# Tuning an antibody Fv against a halobacterial output domain

An aspartate on a short helix was the most distinctive residue of this site, lying next to a tyrosine on a surface of helices and loops. The target was a halobacterial output domain-containing protein from Halorubraceae, possibly just one domain of it. All structures and binding outcomes here came from a model, and none was measured.

Target sequence: MSVTATGHAESPSQAVVEAVAEREGVDPTDLTVPLYDAVDPEALDAVVQEALKYDDPSFRIEFRYYGYTISVSADGSVEVSETA

Starting Fv: VH: EVQLQESGPSLVKPSQTLSLTCSVTGDSVTSDYWSWIRKFPGNKLEYMGYINIEGSTYYHPSLKSRISITRDTSKNQYYLQLNSVTTEDTATYYCASYSEIVWGAGTTVTVSS VL: DIVLTQSPATLSVTPGDSVSLSCRASQSVDFILHWYQQKSHESPRLLIKYASTLVSGIPSRFSGSGSGTDFTLSINSVETEDFGMYFCQQQFSKSETFGGGTKLEIK

Backbone model:
């Protein structure tokens, strides 16, 4: 099952952590796997911020984190999907 | 409650390999990200690297050619090896848990002829 | 690497004073910043995790605030047991980094 999170997060990296924490049913600070082992959070934030300037509807970044497939769209929205 | 304890030699000669052990109790060494951190004389702290749940490692680029972090799941321990040490590697070495944000007591290693 | 700059380097206070210690990051670390106390010959003691969460067992006179690049550790009504070194740590990047520390000493 996938979850799309577009909450009040300050950055794409924060939005990813919040979306995964919601899926896990825990506080974001209780996650046991650092985002930085799955993706460079500085780079993720920078690339998404650039993509937002161009409003490219086909832009997305996909990676594995916390056992999920994570997809971040140009508008900063985050989709969390179960890995098959 | 997770507890970590460092062990190893207190004196190592230049050009040798520094080898330290972290013994973990209260959690499995396969259930978290486990790191090594060192504190130099003068209180500067340096993050050295980690071994993750799957056994994959990250090493700080400044140490990449000299550092190795490994584990032994049957002993519930993980290890630091630092090759070709110099006096600049004299420090107190700590092991630490990522998820619990807990440090060991530290072990002081002096690199001297 | 993300540089954490702590100020002041030394803070001399009288018991009962309230103080604030600063940690400034060279770039955003979101809220992934922790505060420690370390006394001579002891392991670091976690006080505040994730900028503002007080760790269980730590006195309520300790508090943390901030996000992004500017963080503050506050101690209300300092007690004699509080003097020692205080440092911050970021875990936002895999090259985690630490501040240079603030020494809190009795005046």
């Amino acid at each position: 099952m996938s979850v799309t999170a577009t909450g009040h997060a300050e950055s794409p990296s924060q939005a990813v952590v919040e979306a995964v924490a919601e899926r896990e049913g825990v506080d974001p600070t209780d996650l046991t796997v650092p985002l930085y082992d799955a993706v460079d959070p500085e780079a993720l934030d920078a690339v998404v911020q650039e993509a937002l300037k161009y409003d490219d509807p086909s832009f997305r970044i996909e990676f594995r984190y916390y056992g999920y497939t994570i997809s971040v769209s140009a508008d900063g929205s985050v989709e969390v999907s179960e890995t098959a | 409650e997770v507890q970590l304890q460092e062990s190893g030699p207190s004196l190592v000669k230049p050009s040798q390999t520094l080898s330290l052990t972290c013994s973990v109790t209260g959690d499995s060494v396969t259930s978290d990200y486990w790191s090594w951190i060192r504190k130099f004389p003068g209180n500067k702290l340096e993050y050295m690297g980690y071994i993750n749940i799957e056994g994959s490692t990250y090493y700080h680029p400044s140490l990449k050619s000299r550092i190795s972090i490994t584990r032994d799941t049957s002993k519930n321990q993980y290890y630091l090896q630092l090759n070709s040490v110099t006096t600049e590697d004299t420090a107190t070495y700590y092991c630490a848990s990522y998820s619990e944000i807990v440090w060991g007591a530290g072990t002081t290693v002096t690199v001297s002829s | 690497d993300i540089v954490l700059t702590q100020s002041p380097a030394t803070l001399s206070v009288t018991p009962g004073d309230s103080v604030s210690l600063s940690c400034r990051a060279s770039q955003s670390v979101d809220f992934i910043l922790h505060w420690y106390q370390q006394k001579s010959h002891e392991s670091p003691r976690l006080l505040i995790k994730y900028a503002s969460t007080l760790v269980s067992g730590i006195p309520s006179r300790f508090s943390g605030s901030g996000s992004g690049t500017d963080f503050t550790l506050s101690i209300n009504s300092v007690e004699t047991e509080d003097f020692g070194m205080y440092f911050c740590q970021q875990q936002f990047s895999k090259s985690e980094t630490f501040g240079g520390g603030t020494k809190l000493e009795i005046k």

Binder residues carry H: for the heavy chain or L: for the light chain, and target residues have no prefix. Numbering is sequential along each chain, with no antibody scheme applied. Each mutant was made from, and compared with, the best design so far, called the parent.

At the start, that aspartate, D37, took hydrogen bonds from H:Y33, H:Y50 and H:N52. H:Y50, L:K94 and L:E96 surrounded Y36, while other light-chain residues reached S11, S13, Q14, T29, P41 and E42.

## L:D30->N and L:F31->Y

When these mutations entered the parent, predicted binding declined. In CDR-L1, L:D30 had hydrogen-bonded to S11 and S13, close to the like charge of D45, and L:F31 had rested against Q14 and T29. The mutant lost a charge and gained a hydroxyl, but could not be placed reliably, so its contacts were unknown. The parent stayed.

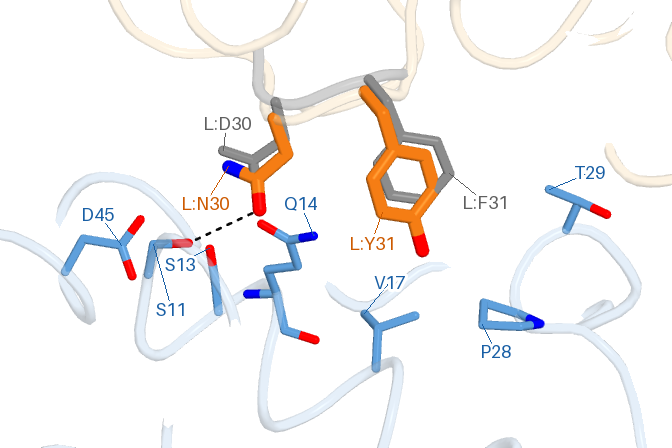
L:D30->N and L:F31->Y near S11, S13, Q14 and T29, with old side chains gray, new ones orange and target residues blue. These views use one predicted model apiece and draw its polar contacts as dashes; some don't hold up in repeat predictions, and the text doesn't count them.

## H:Y33->I and L:F31->Q

This mutant was predicted to bind far worse and was dropped. H:Y33, in CDR-H1, had lain across V33, P34 and D37 while hydrogen-bonding to D37. Isoleucine offers neither the flat ring nor the hydroxyl, and glutamine removed the ring at L:31 too. No dependable pose emerged, and either loss could have been responsible.

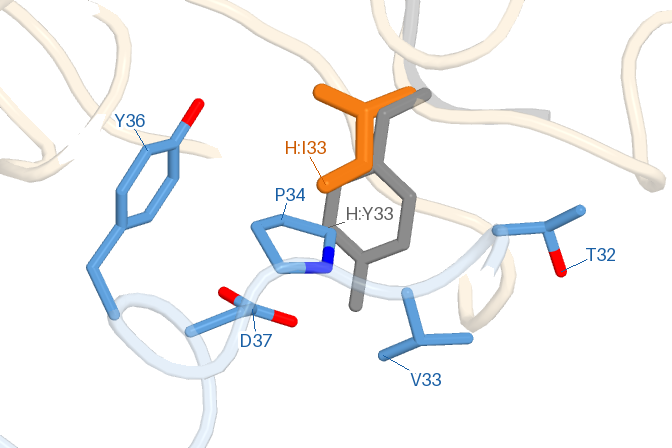
H:Y33->I beside V33, P34 and D37, overlaid on the parent's pose.

## H:S99->N and L:F92->M

The takeaway for this pair was a sharp fall in predicted binding, and the parent stood. H:S99 in CDR-H3 had touched T32, and L:F92 in CDR-L3 had covered P41 and E42. Asparagine may have been too bulky, or flexible methionine a poor substitute for a ring against proline, but the mutant's position was too uncertain to tell.

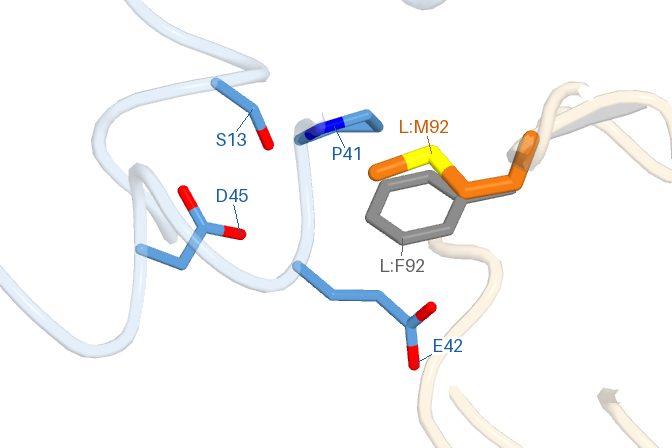
L:F92->M near P41 and E42, overlaid on the parent's pose.

## H:Y50->S and H:S99->L

There was reason to expect much weaker binding from these mutations, which were discarded. H:Y50, in CDR-H2, had pressed against Y36 and D37 and hydrogen-bonded to the latter. Serine keeps a hydroxyl but probably could not reach as far, while leucine added bulk beside T32. The model found no convincing placement.

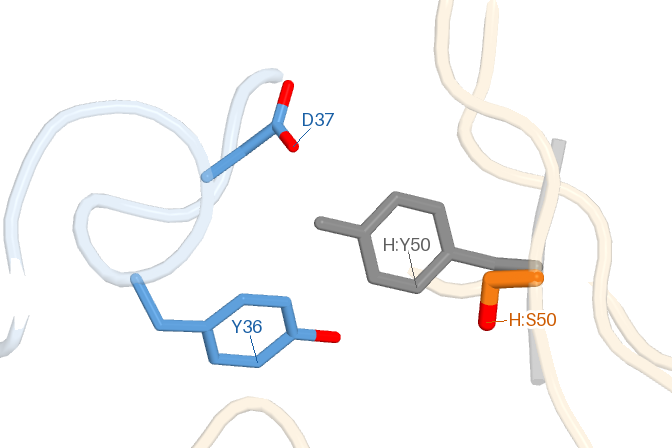
H:Y50->S near Y36 and D37, overlaid on the parent's pose.

## H:I53->Y and L:F92->D

Carrying these mutations, the Fv was modelled as a far weaker binder than the parent, which was kept. H:I53 in CDR-H2 had only grazed V33. Aspartate at L:92 replaced a ring with a negative charge near E42, a plausible source of repulsion, although no trustworthy pose was available to check this.

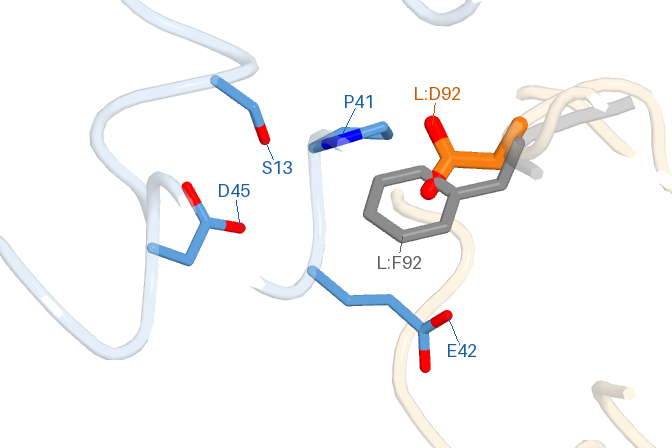
L:F92->D near P41, E42 and D45, overlaid on the parent's pose.

## H:Y50->D and L:F92->G

With this pair introduced, predicted binding dropped steeply, and the parent remained. Aspartate put a like charge where tyrosine had bonded to D37, and glycine left no side chain to cover P41. Again the pose was unresolved. Methionine, aspartate and glycine at L:92 had all fared badly, suggesting a need for the ring, though each came with a second mutation.

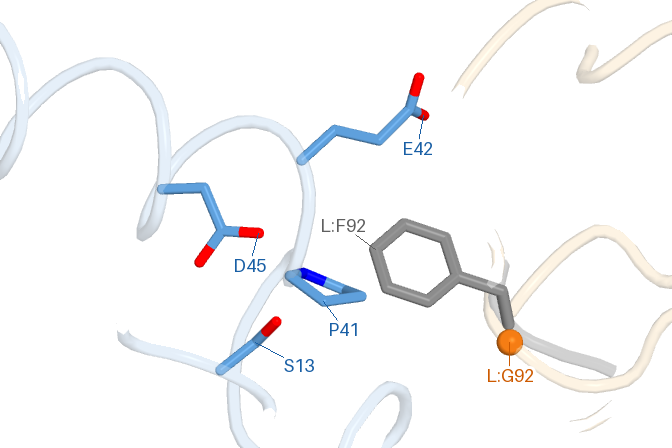
L:F92->G near P41 and E42, overlaid on the parent's pose.

## L:D30->N and L:I32->Y

This mutant was predicted to bind better, and it became the parent. L:N30 gave up the aspartate's hydrogen bonds to S11 and S13 and only brushed E10, S11 and Q14, but it no longer held a negative charge near D45. L:I32 had made no consistent contact, whereas the longer tyrosine just reached Q14 and V17.

Charge relief and extra reach could both have helped. Since L:D30->N had also appeared in the poorer mutant with L:F31->Y, its partner evidently mattered.

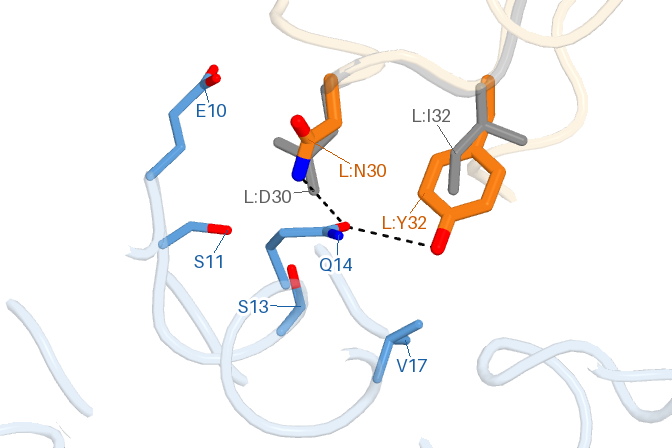
L:D30->N and L:I32->Y near E10, S11, S13, Q14 and V17.

## L:Y50->W and L:K94->T

The upshot here was a large loss of predicted binding, so neither mutation was kept. Tryptophan in CDR-L2 still lay against T29, as tyrosine had, and threonine in CDR-L3 still met Y36, as lysine had. The contacts therefore did not explain the loss. A poorly fitting larger ring, or one less positive charge against an acidic target, might have contributed.

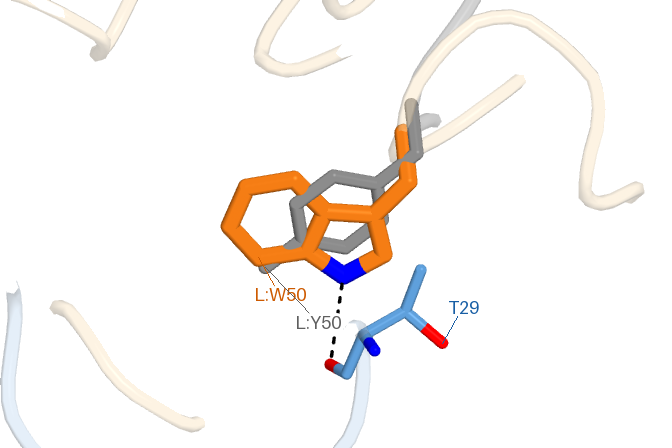
L:Y50->W beside T29.

## H:Y50->H

This single mutation was expected to make binding much weaker, and it was rejected. Histidine kept the contact with Y36 but lost both the packing and the hydrogen bond to D37. The hydrogen bond from L:E96 to Y36 disappeared as well. As with serine and aspartate, the shorter side chain apparently could not match tyrosine's span across both target residues.

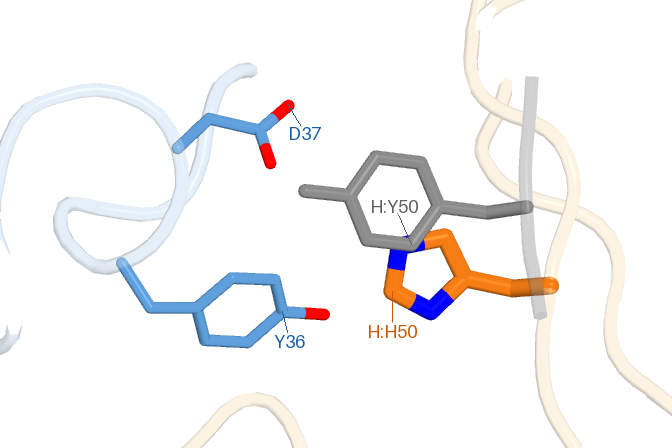
H:Y50->H beside Y36 and D37.

## L:K94->R

With arginine here, the Fv was predicted to be a stronger binder, and this mutant became the parent. Lysine had simply leaned on Y36. Arginine kept that contact and added hydrogen bonds to the backbone of Y36 and D37, as its broad guanidinium group with several donors is well suited to do. Those bonds seemingly outweighed the loss of L:F31's packing against Q14.

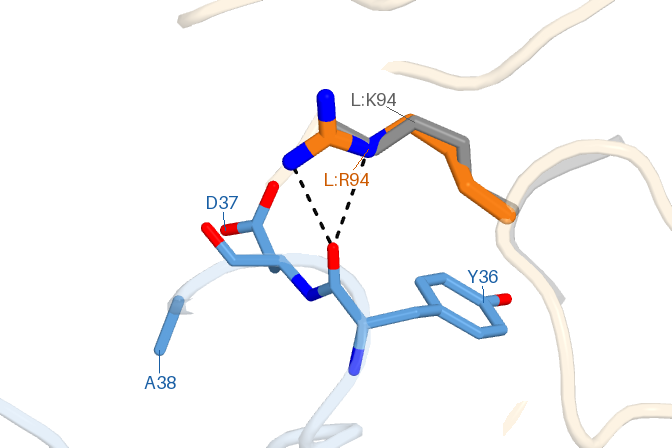
L:K94->R beside Y36, D37 and A38.

## L:Q91->I and L:S95->N

When these CDR-L3 mutations were added, predicted binding improved, and both were carried forward. L:91 only skimmed Y36 before and after, L:95 made no lasting target contact in either form, and L:Q27 stopped packing against E42. The contacts did not account for the gain, which might have come from a change in loop shape.

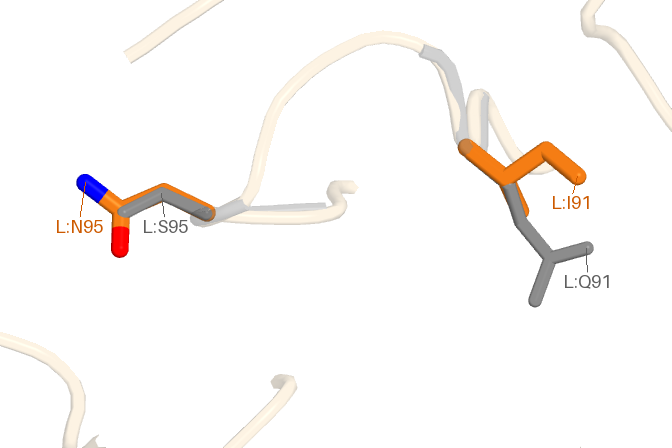
L:Q91->I and L:S95->N, with no target residue near enough to draw.

## L:Y50->D

This mutant was computed to bind far worse, leaving the parent in place. Aspartate still touched T29, and L:K49 even gained a salt bridge to the target's D30. A small charged group presumably covered T29 less well than tyrosine and suited the acidic surroundings poorly. Together with the tryptophan mutant, this suggested that merely touching T29 was not enough.

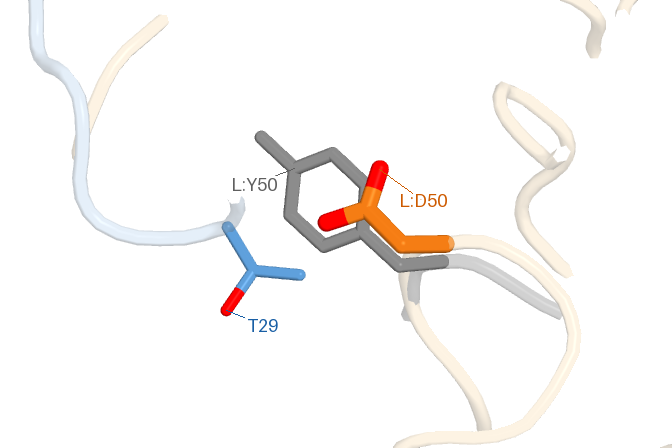
L:Y50->D beside T29.

## H:Y33->F and L:N30->R

The takeaway for these mutations was much poorer predicted binding, and they were set aside. Phenylalanine kept the ring at H:33 but, like isoleucine earlier, lacked the hydroxyl that bonded to D37. Arginine replaced L:N30, which in this parent hydrogen-bonded to S11, with something far longer. Without a credible pose, neither change could be singled out.

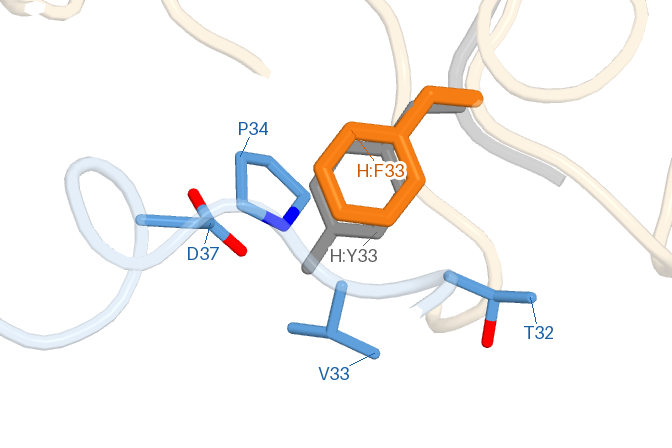
H:Y33->F near V33, P34 and D37, overlaid on the parent's pose.

## L:N30->D and L:R94->K

There was reason to expect far weaker binding from these two reversions, and the parent was retained. L:D30 lost the asparagine's hydrogen bond to S11 and only grazed S11, S13 and Q14. L:K94 still packed against Y36 but lacked arginine's bond to its backbone. This agreed with the earlier result for arginine alone, while leaving the share of L:30 uncertain.

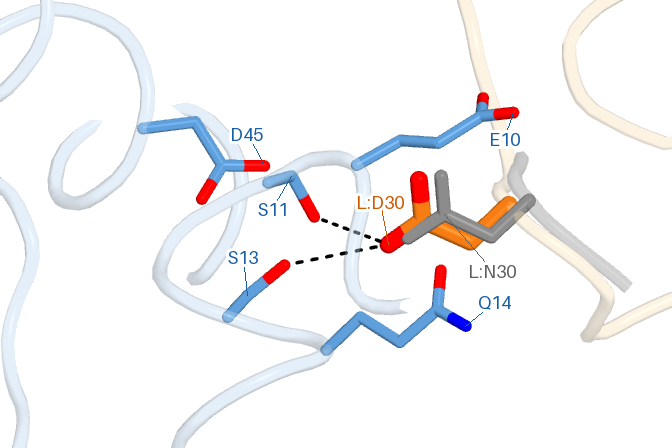
L:N30->D near E10, S11, S13, Q14 and D45.

## L:Y32->L and L:R94->Y

Bearing this pair, the Fv was expected to be a much weaker binder than the parent, which was kept. L:Y32 by now packed against Q14 and hydrogen-bonded to it, a bond that leucine's side chain cannot make. Tyrosine at L:94 removed the guanidinium that had reached Y36's backbone. Either loss could have mattered, and the mutant had no well-defined pose.

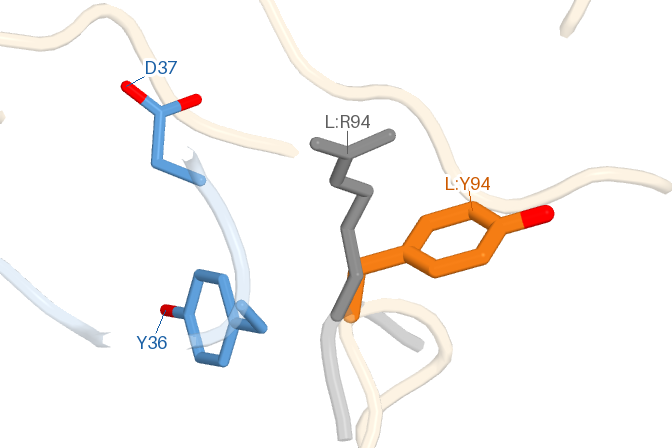
L:R94->Y near Y36 and D37, overlaid on the parent's pose.

## The resulting design

The best design carried L:D30->N, L:I32->Y, L:Q91->I, L:K94->R and L:S95->N, with the heavy chain unchanged. It was predicted to bind far better than the starting Fv, through a confidently modelled interface.

Final Fv: VH: EVQLQESGPSLVKPSQTLSLTCSVTGDSVTSDYWSWIRKFPGNKLEYMGYINIEGSTYYHPSLKSRISITRDTSKNQYYLQLNSVTTEDTATYYCASYSEIVWGAGTTVTVSS VL: DIVLTQSPATLSVTPGDSVSLSCRASQSVNFYLHWYQQKSHESPRLLIKYASTLVSGIPSRFSGSGSGTDFTLSINSVETEDFGMYFCQQIFSRNETFGGGTKLEIK

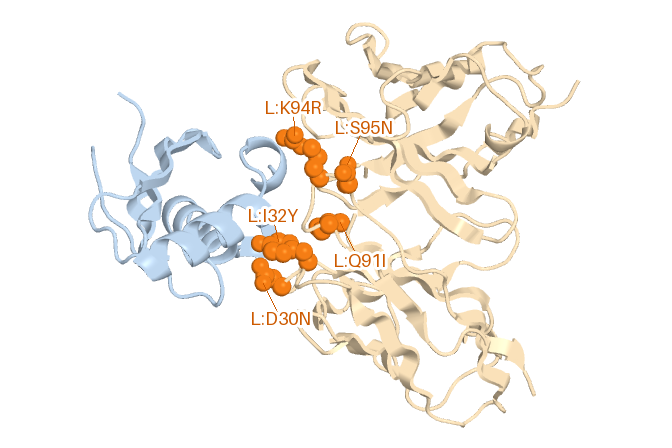
The whole final complex, with the target pale blue, the binder pale orange and side chains that differ from the start as orange spheres.

## What this target wants

The predictions favored a close grip on Y36 and D37. Tyrosines at H:33 and H:50 supplied both rings for packing and hydroxyls for D37, joined by H:N52. Arginine at L:94 bonded to Y36's backbone, and L:E96 also hydrogen-bonded to Y36. The clearest evidence, from single mutations, supported H:Y50, L:R94 and, over T29, L:Y50.

Around this core, the favored design placed aromatic rings on exposed target side chains: L:F31 on Q14 and T29, L:F92 on P41 and E42, and H:Y98 on T32 and P34. Neutral hydrogen-bonding groups served the edges, with L:N30 at S11, L:Y32 at Q14 and L:Q27 at E42. L:I91 and L:N95 were favored as a pair, for unclear reasons.

The predictions argued against shrinking the interface rings, stripping the hydroxyls that met D37, or putting aspartate at H:50, L:50 or L:92 against this acidic surface. Larger side chains at H:99 also fared badly. Most of these warnings came from double mutants, so they were less certain for any one position.